Fitting a nanobody to an acidic site on a CRM domain-containing protein

A surface crowded with carboxylates is hard to bind, because each one gives up water when it is covered and needs a partner in return. This site on a CRM domain-containing protein from the FCB group of bacteria combines an acidic loop with a helix bearing both acidic and nonpolar side chains.

Target sequence: MSDLTSKQRAHLRGLAHPLKPTVHIGKEGVTDAAVDNLLETLAGSELVKVRVLEAAPQSAKATAHALAAKVADAVVIQVMGRNVTLYRPDPDEPEIRLPR

Starting nanobody: QVQLVETGGGLVQTGGSLRLSCKASGRSIKLYELGWFRQAPGKERDFVAKIKGSGGRITYADSVKGRFTISRDNASNMVYLLMNNLKPEDTAVYYCAAKPIRLLRRFRPENLDYWGQGTQVTVSS

Backbone model:
Amino acid sequence: MSDLTSKQRAHLRGLAHPLKPTVHIGKEGVTDAAVDNLLETLAGSELVKVRVLEAAPQSAKATAHALAAKVADAVVIQVMGRNVTLYRPDPDEPEIRLPR
Amino acid sequence: QVQLVETGGGLVQTGGSLRLSCKASGRSIKLYELGWFRQAPGKERDFVAKIKGSGGRITYADSVKGRFTISRDNASNMVYLLMNNLKPEDTAVYYCAAKPIRLLRRFRPENLDYWGQGTQVTVSS
């Protein structure tokens, strides 16, 4: 788990608030295809919002943990309702500056 | 898992252009960060350019910005390096390299598991 401070997590939640979900988890759950789709999305943006549809076999919280376990260094920032926010910083050229 | 083969090198005069191609096989490049390095005689492999995902960020070394363009074609599993306004200091063996995007590591030679054989680019004065 990444060692993000409370201030840094709050900053990321603020950035995530206006984001639309770009990854959806449906009745098939966290499949290899879903993980690949998440990875492709994270390659384009350090902060991604995932929608866990009602048909999904697991709760939004359980789904968040499953996704984070399969995507190295991805951090669950927030689970709000059926929305999960994941953060994965670019090690070479970070887009998001975290407060100190 | 992924095999990389470079083509398109050759001899060109200063100010000329070349396009390098990197054919990937075995795996889809959609799930890889790919790029180019170059190695002049007696020197370390130097970063040239990289590209992430189909709509991902492109990064260039300062020495090639504005002259080189990296691109990818996921349908043909190809990565390209268009080199314009070539200079003698661009002379090197150019390598295509890749790492899975699943691995969160810097795009540096010591972290890249997949390399092509290299293609020679020689720029005459």

All structures and outcomes here are computed predictions, and none has been checked by experiment. Numbering runs sequentially along each chain and follows no antibody scheme. Substitutions are always in the nanobody, and each variant is compared with the reference, the best design so far.

Problem: What does L104M do in CDR3?

Solution: Predicted binding is about the same. Methionine keeps leucine's contacts with target Asp73, Arg88 and Pro91 and adds Pro89, to no evident benefit. The starting design remains the reference.

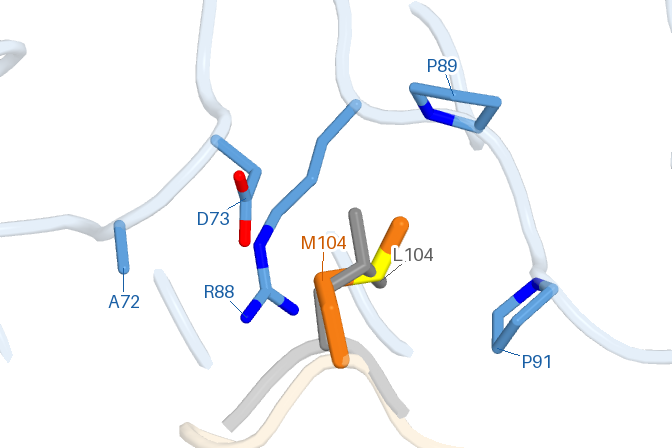
L104M is shown with the old side chain gray, the new one orange, and target residues including Asp73, Arg88 and Pro91 blue. Here and below, any dashes link polar atoms that lie close in one sampled model; the text follows the consensus of the predictions, so the two can differ.

Problem: What happens when L31V in CDR1 joins R102E and R106P in CDR3?

Solution: The predicted loss is large, and the variant cannot be placed reliably on the target. Binder Arg102 forms a salt bridge with target Asp36 in the reference, so glutamate may be repelled. Proline could also distort CDR3, and the causes cannot be separated.

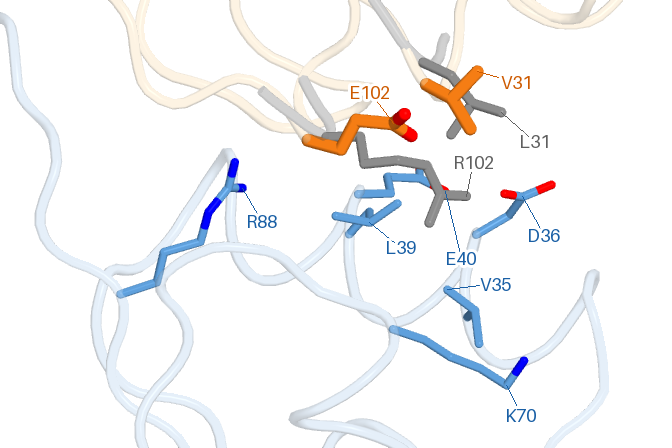
R102E and L31V are shown near target Asp36, Leu39 and Glu40.

Problem: How does L104N fare in CDR3?

Solution: It is predicted to bind far better and becomes the reference. Asparagine keeps leucine's contacts while adding hydrogen bonds to target Asp73 and the backbone of Pro89. A small amide probably satisfies polar groups that a hydrocarbon merely covers. Elsewhere, binder Arg57 gains contact with target Gly44.

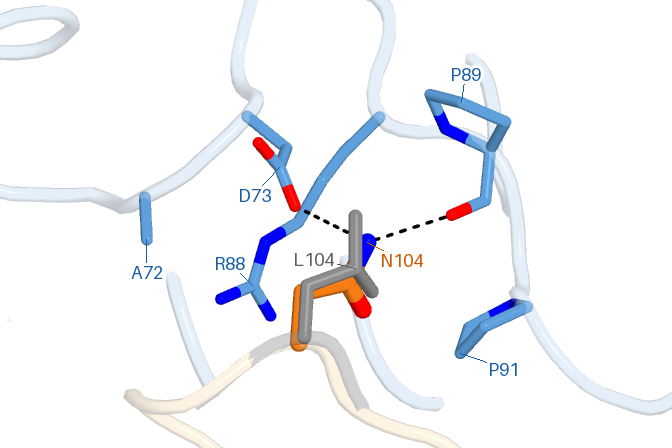
L104N is shown with target Asp73, Arg88, Pro89 and Pro91.

Problem: What follows from R102W and R106K, both in CDR3?

Solution: The pair is predicted to bind worse. Tryptophan still meets target Leu39 and Arg88 but lacks arginine's salt bridge to Asp36 and hydrogen bond to the Lys70 backbone. Binder Lys106 loses the hydrogen bond to the backbone of target Pro91. Either these losses or tryptophan's bulk could be responsible.

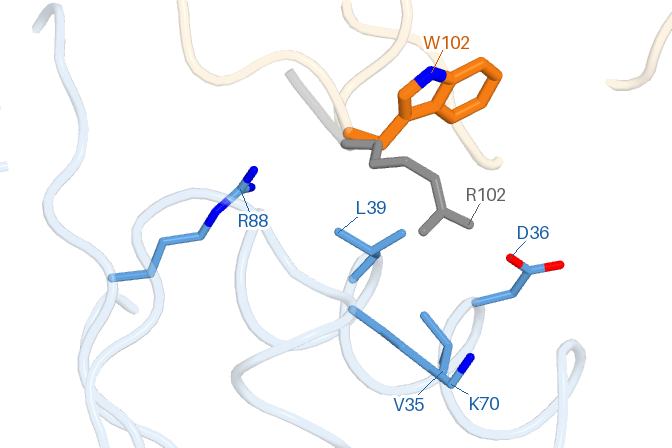
R102W is shown beside target Asp36, Leu39, Lys70 and Arg88.

Problem: What does L31V do alone?

Solution: It brings a predicted loss. Leucine lies against both Asp36 and Glu40 on the target helix, whereas the shorter valine reaches only Asp36. A new backbone hydrogen bond between binder Arg102 and target Ala72 apparently does not compensate.

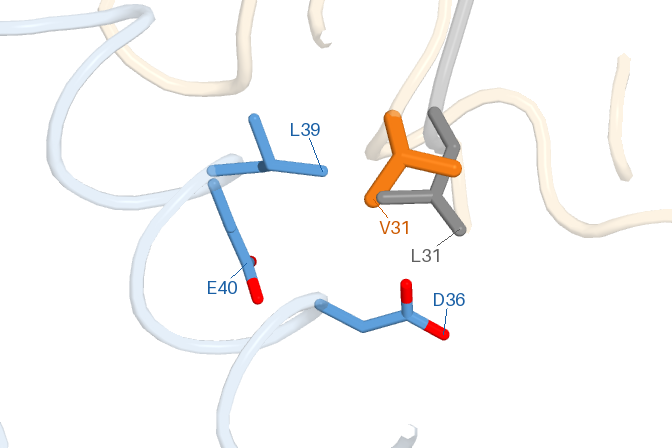
L31V is shown against target Asp36, Leu39 and Glu40.

Problem: How does L31I compare with the reference?

Solution: Isoleucine is also predicted to bind worse. It too misses target Glu40, and binder Arg57 loses touch with target Gly44. Since isoleucine matches leucine in size, branching close to the backbone may be the drawback.

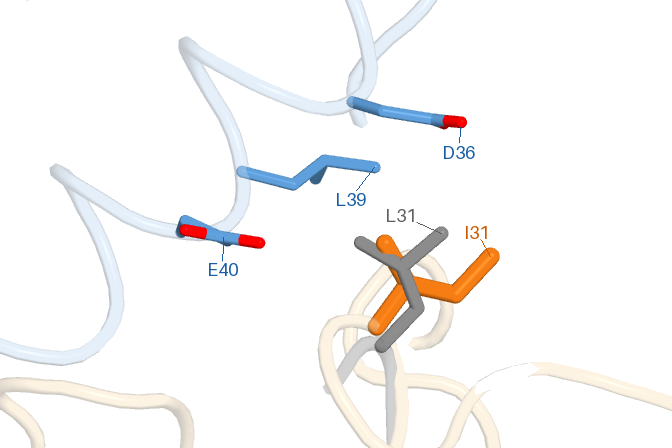
L31I is shown against target Asp36, Leu39 and Glu40.

Problem: What comes of R57K in CDR2 with N104R in CDR3?

Solution: A large predicted loss results, with no dependable model of the complex. Lysine preserves the charge at 57, while arginine may be too long for the niche of Asn104 between target Asp73 and Pro89. This variant alone cannot assign the blame.

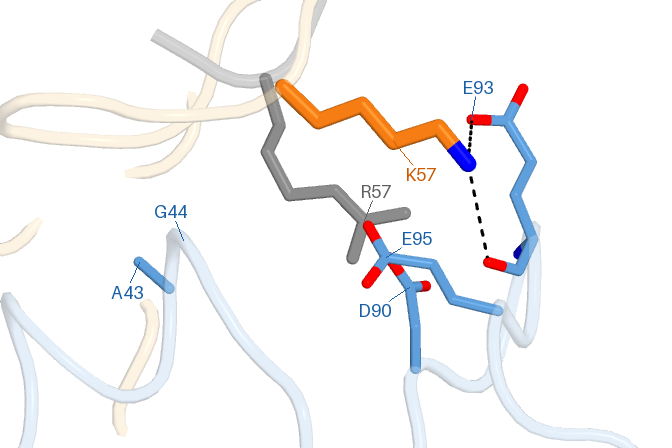
R57K is shown near target Asp90, Glu93 and Glu95.

Problem: What is the combined effect of L31Y, R102L and N104D?

Solution: The variant is predicted to bind far worse, and its placement is uncertain. Aspartate at 104 cannot donate asparagine's hydrogen bonds and would put a negative charge beside target Asp73. The other substitutions may contribute too.

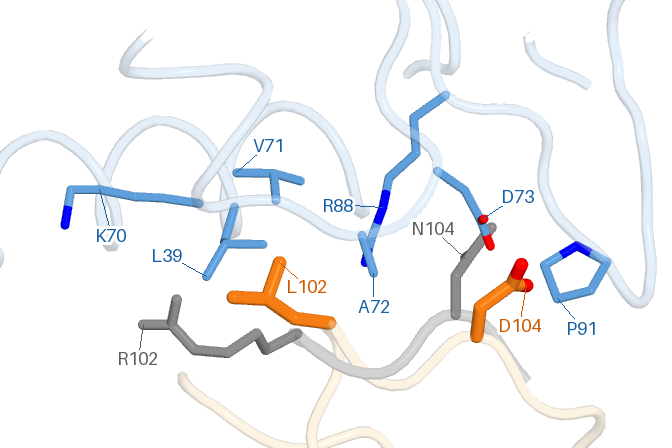
R102L and N104D are overlaid on the reference's binding position, near target Leu39, Asp73 and Arg88.

Problem: How does CDR3 respond to I101H, L103Y and F107H?

Solution: The predicted loss is again large, and no trustworthy arrangement emerges. In the reference, Ile101 rests on target Leu39, Leu103 only grazes target Arg88, and Phe107 bonds through its backbone to target Asp92. Polar histidine may suit Leu39 poorly, or the substitutions together may reshape the loop.

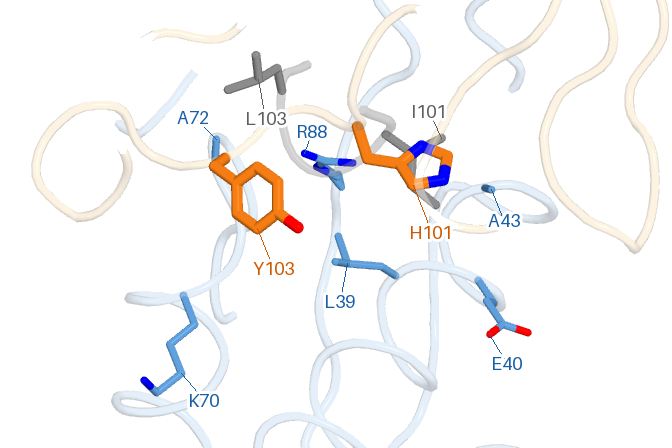
L103Y and I101H are overlaid on the reference's binding position, near target Leu39, Ala43 and Arg88.

Problem: What about the neighbouring substitutions N104D and R105N?

Solution: They are predicted to bind far worse, leaving no reliable contacts to read. Binder Arg105 only brushes target Pro91, so suspicion falls on aspartate facing target Asp73. Removing a positive charge near this acidic surface could also matter.

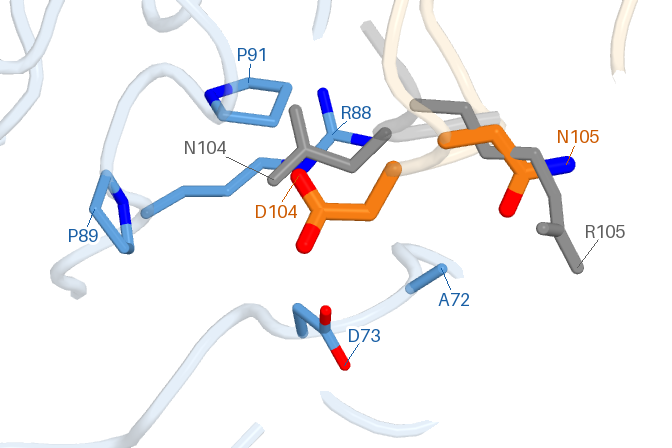
N104D and R105N are shown with target Asp73, Pro89 and Pro91.

Problem: What happens when L31V is paired with R57K?

Solution: Together they give a large predicted loss. Valine again misses target Glu40, while lysine keeps the salt bridges to target Asp90 and Glu95 but loses arginine's close fit against Gly44 and Glu95. These modest changes do not fully explain the size of the drop.

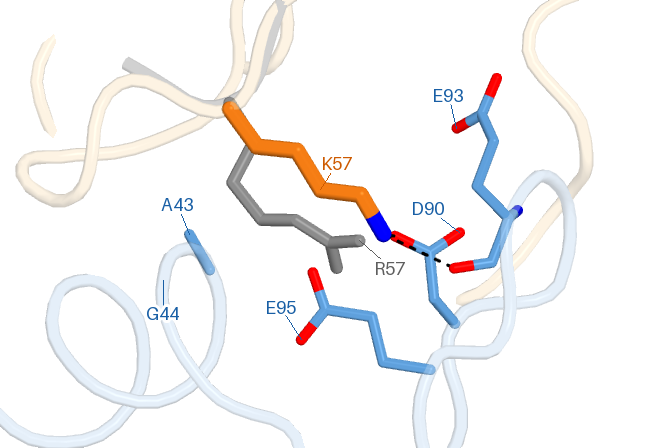
R57K is shown with target Gly44, Asp90 and Glu95.

Problem: What does R57K do alone?

Solution: Predicted binding is essentially unchanged, and the reference still carries only L104N. Lysine gives up arginine's packing and its hydrogen bond to the backbone of target Glu93, and binder Lys50 fits less closely against target Asp92. The salt bridges to target Asp90 and Glu95 survive, suggesting that charge matters most at 57.

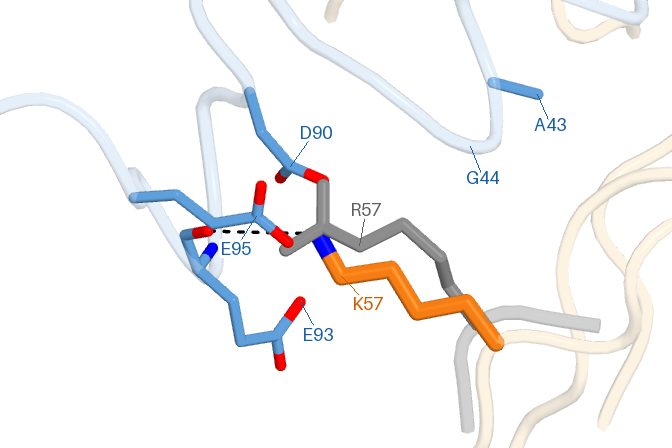
R57K is shown beside target Gly44, Asp90, Glu93 and Glu95.

Problem: How do G53Y and S54R in CDR2 fare with R106Q?

Solution: This variant is predicted to bind far worse. Ser54's hydrogen bond to target Glu40 disappears, and arginine finds no lasting partner. Tyr53, like glycine, hardly meets target Ala43, and Gln106 keeps the old contacts. Binder Lys52 and Arg57 lose contact with target Ala43 and Gly44 respectively, so the added bulk may displace CDR2.

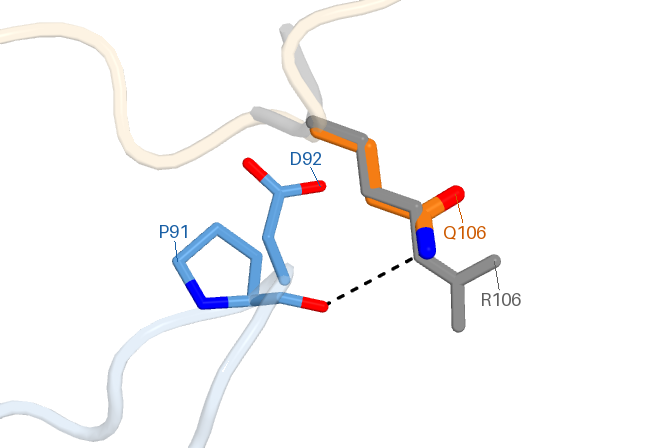
R106Q is shown with target Pro91 and Asp92.

Problem: What results from R57K, I101L and R106S together?

Solution: There is a predicted gain, and all three enter the reference. Leu101 retains the contacts with target Leu39 and Arg88 and also reaches Ala43, covering more nonpolar surface. Ser106 trades arginine's contacts along target Pro91 and Asp92 for a hydrogen bond to Asp92, while Lys57 keeps its salt bridges. As R57K alone is neutral, the benefit plausibly involves 101, 106 or both.

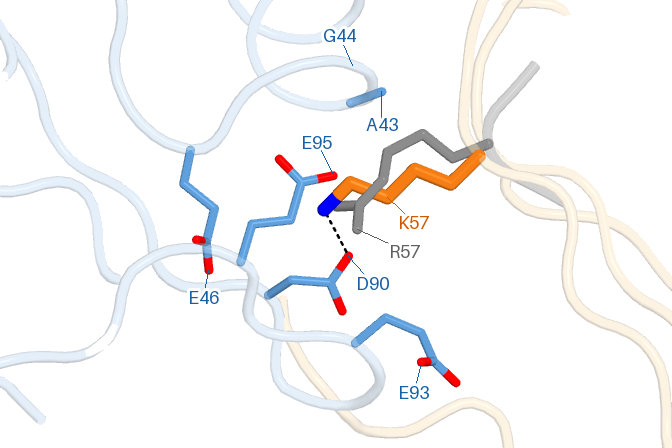
R57K is shown among target Asp90, Glu93 and Glu95.

Problem: What do G56D in CDR2 and R102I in CDR3 do?

Solution: The pair is predicted to bind better and is carried forward. Arg102 already lacks its salt bridge to target Asp36 in the preceding reference, and isoleucine preserves the contact with target Leu39 and the backbone hydrogen bond to Arg88. Asp56 has no stable partner, but nearby binder Ser54 gains packing and a backbone hydrogen bond with target Glu40, and Lys57 bonds to the backbone of target Glu93. Meanwhile binder Leu31 leaves Glu40, and Asn104 loses its hydrogen bond to target Asp73. The interface seems to resettle, and neither substitution can claim the credit alone.

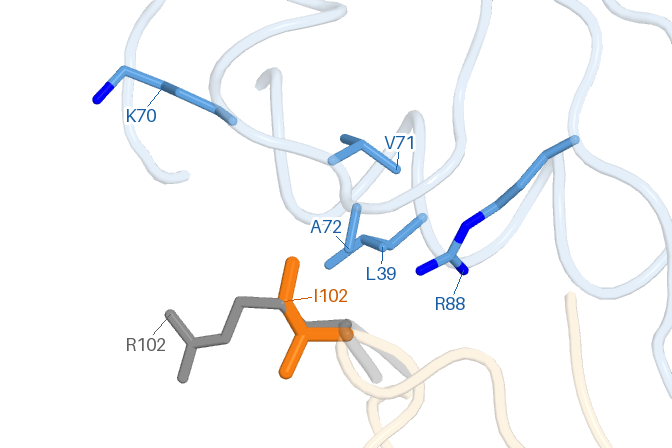
R102I is shown near target Leu39, Lys70 and Arg88.

Problem: What is the effect of L31A, T59M and L101H, one in each CDR?

Solution: The result is a predicted loss. Alanine no longer reaches target Asp36, methionine lacks threonine's hydrogen bond to target Glu93, and binder Lys50 loses its salt bridge to that glutamate. His101 keeps leucine's contacts and adds target Glu40, which apparently does not offset the losses.

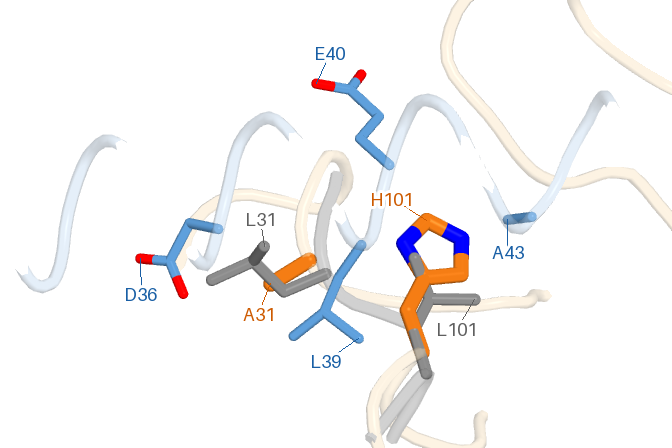
L101H and L31A are shown with target Asp36, Leu39, Glu40 and Ala43.

Problem: What does L103I change in CDR3?

Solution: Predicted binding holds level, and the reference stays. Either side chain only skims target Arg88, so there is probably little to gain or lose.

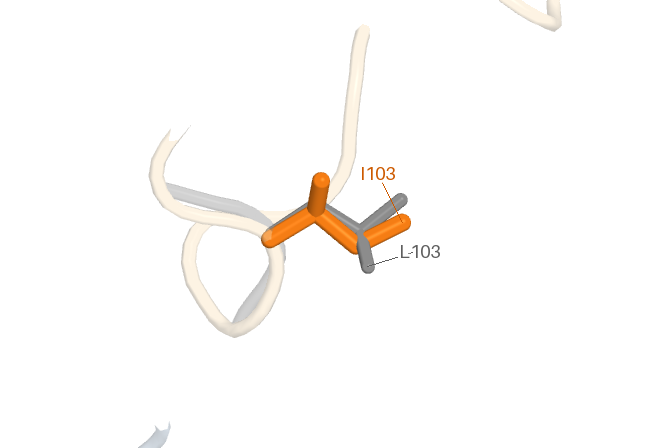
L103I is shown with no target residue close enough to draw.

Problem: How does CDR1 respond to K30N and L31Q?

Solution: There is no clear predicted change, so neither is kept. Asn30 replaces a salt bridge to target Glu40 with a hydrogen bond. Gln31 stays against target Asp36 and adds hydrogen bonds to its backbone and to Glu40, which may balance the lost charge pair.

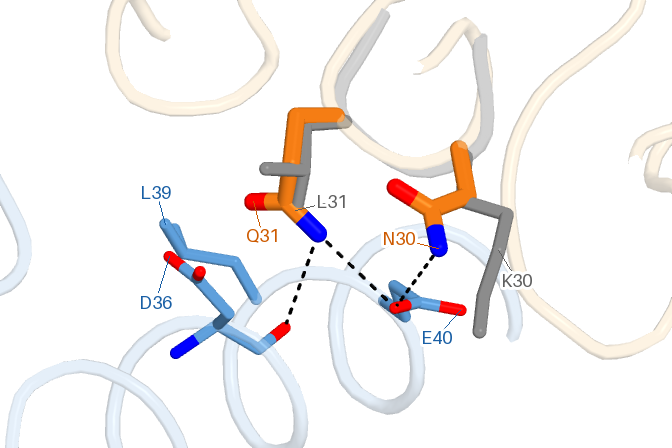
L31Q and K30N are shown beside target Asp36, Leu39 and Glu40.

The best design overall carries G56D, R57K, I101L, R102I, L104N and R106S. It is predicted to bind far better than the starting nanobody, with a confidently modelled interface.

Final sequence: QVQLVETGGGLVQTGGSLRLSCKASGRSIKLYELGWFRQAPGKERDFVAKIKGSGDKITYADSVKGRFTISRDNASNMVYLLMNNLKPEDTAVYYCAAKPLILNRSFRPENLDYWGQGTQVTVSS

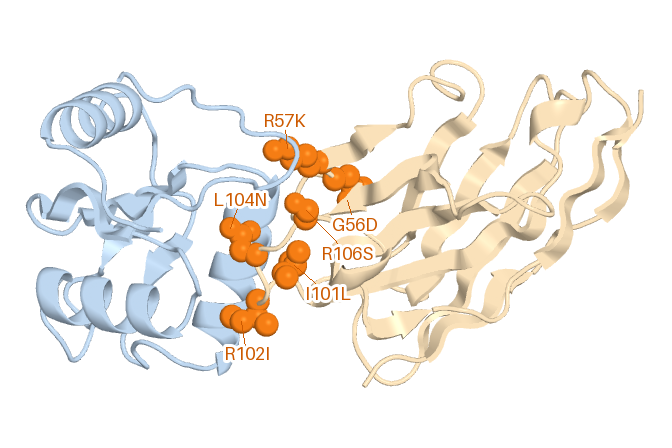
The whole final complex is shown with the target pale blue, the binder pale orange, and side chains that differ from the start as orange spheres.

Against this target, the predictions favor positive charges in CDR2 facing the acidic loop. Binder Lys50 pairs with target Asp92 and Glu93, Lys52 with target Asp90, and lysine or arginine at 57 with target Asp90 and Glu95. Small hydroxyl residues complete this polar network, with binder Ser54 meeting target Glu40, Thr59 meeting Glu93 and Ser106 meeting Asp92.

In CDR3, the predictions favor aliphatic side chains at 101 and 102 over target Leu39, with their backbones bonded to Arg88, although these substitutions are only seen in combinations. The clearest single preference is asparagine at 104, a small neutral hydrogen-bond donor beside target Asp73 and Pro89. In CDR1, Lys30 and Leu31 suit the target helix, and a pair of amides does about as well.

The predictions argue against valine or isoleucine at 31. Less directly, because the evidence comes from combined substitutions, they disfavor a charge of either sign at 104, histidine at 101, glutamate or tryptophan at 102, and bulky side chains at 53 and 54.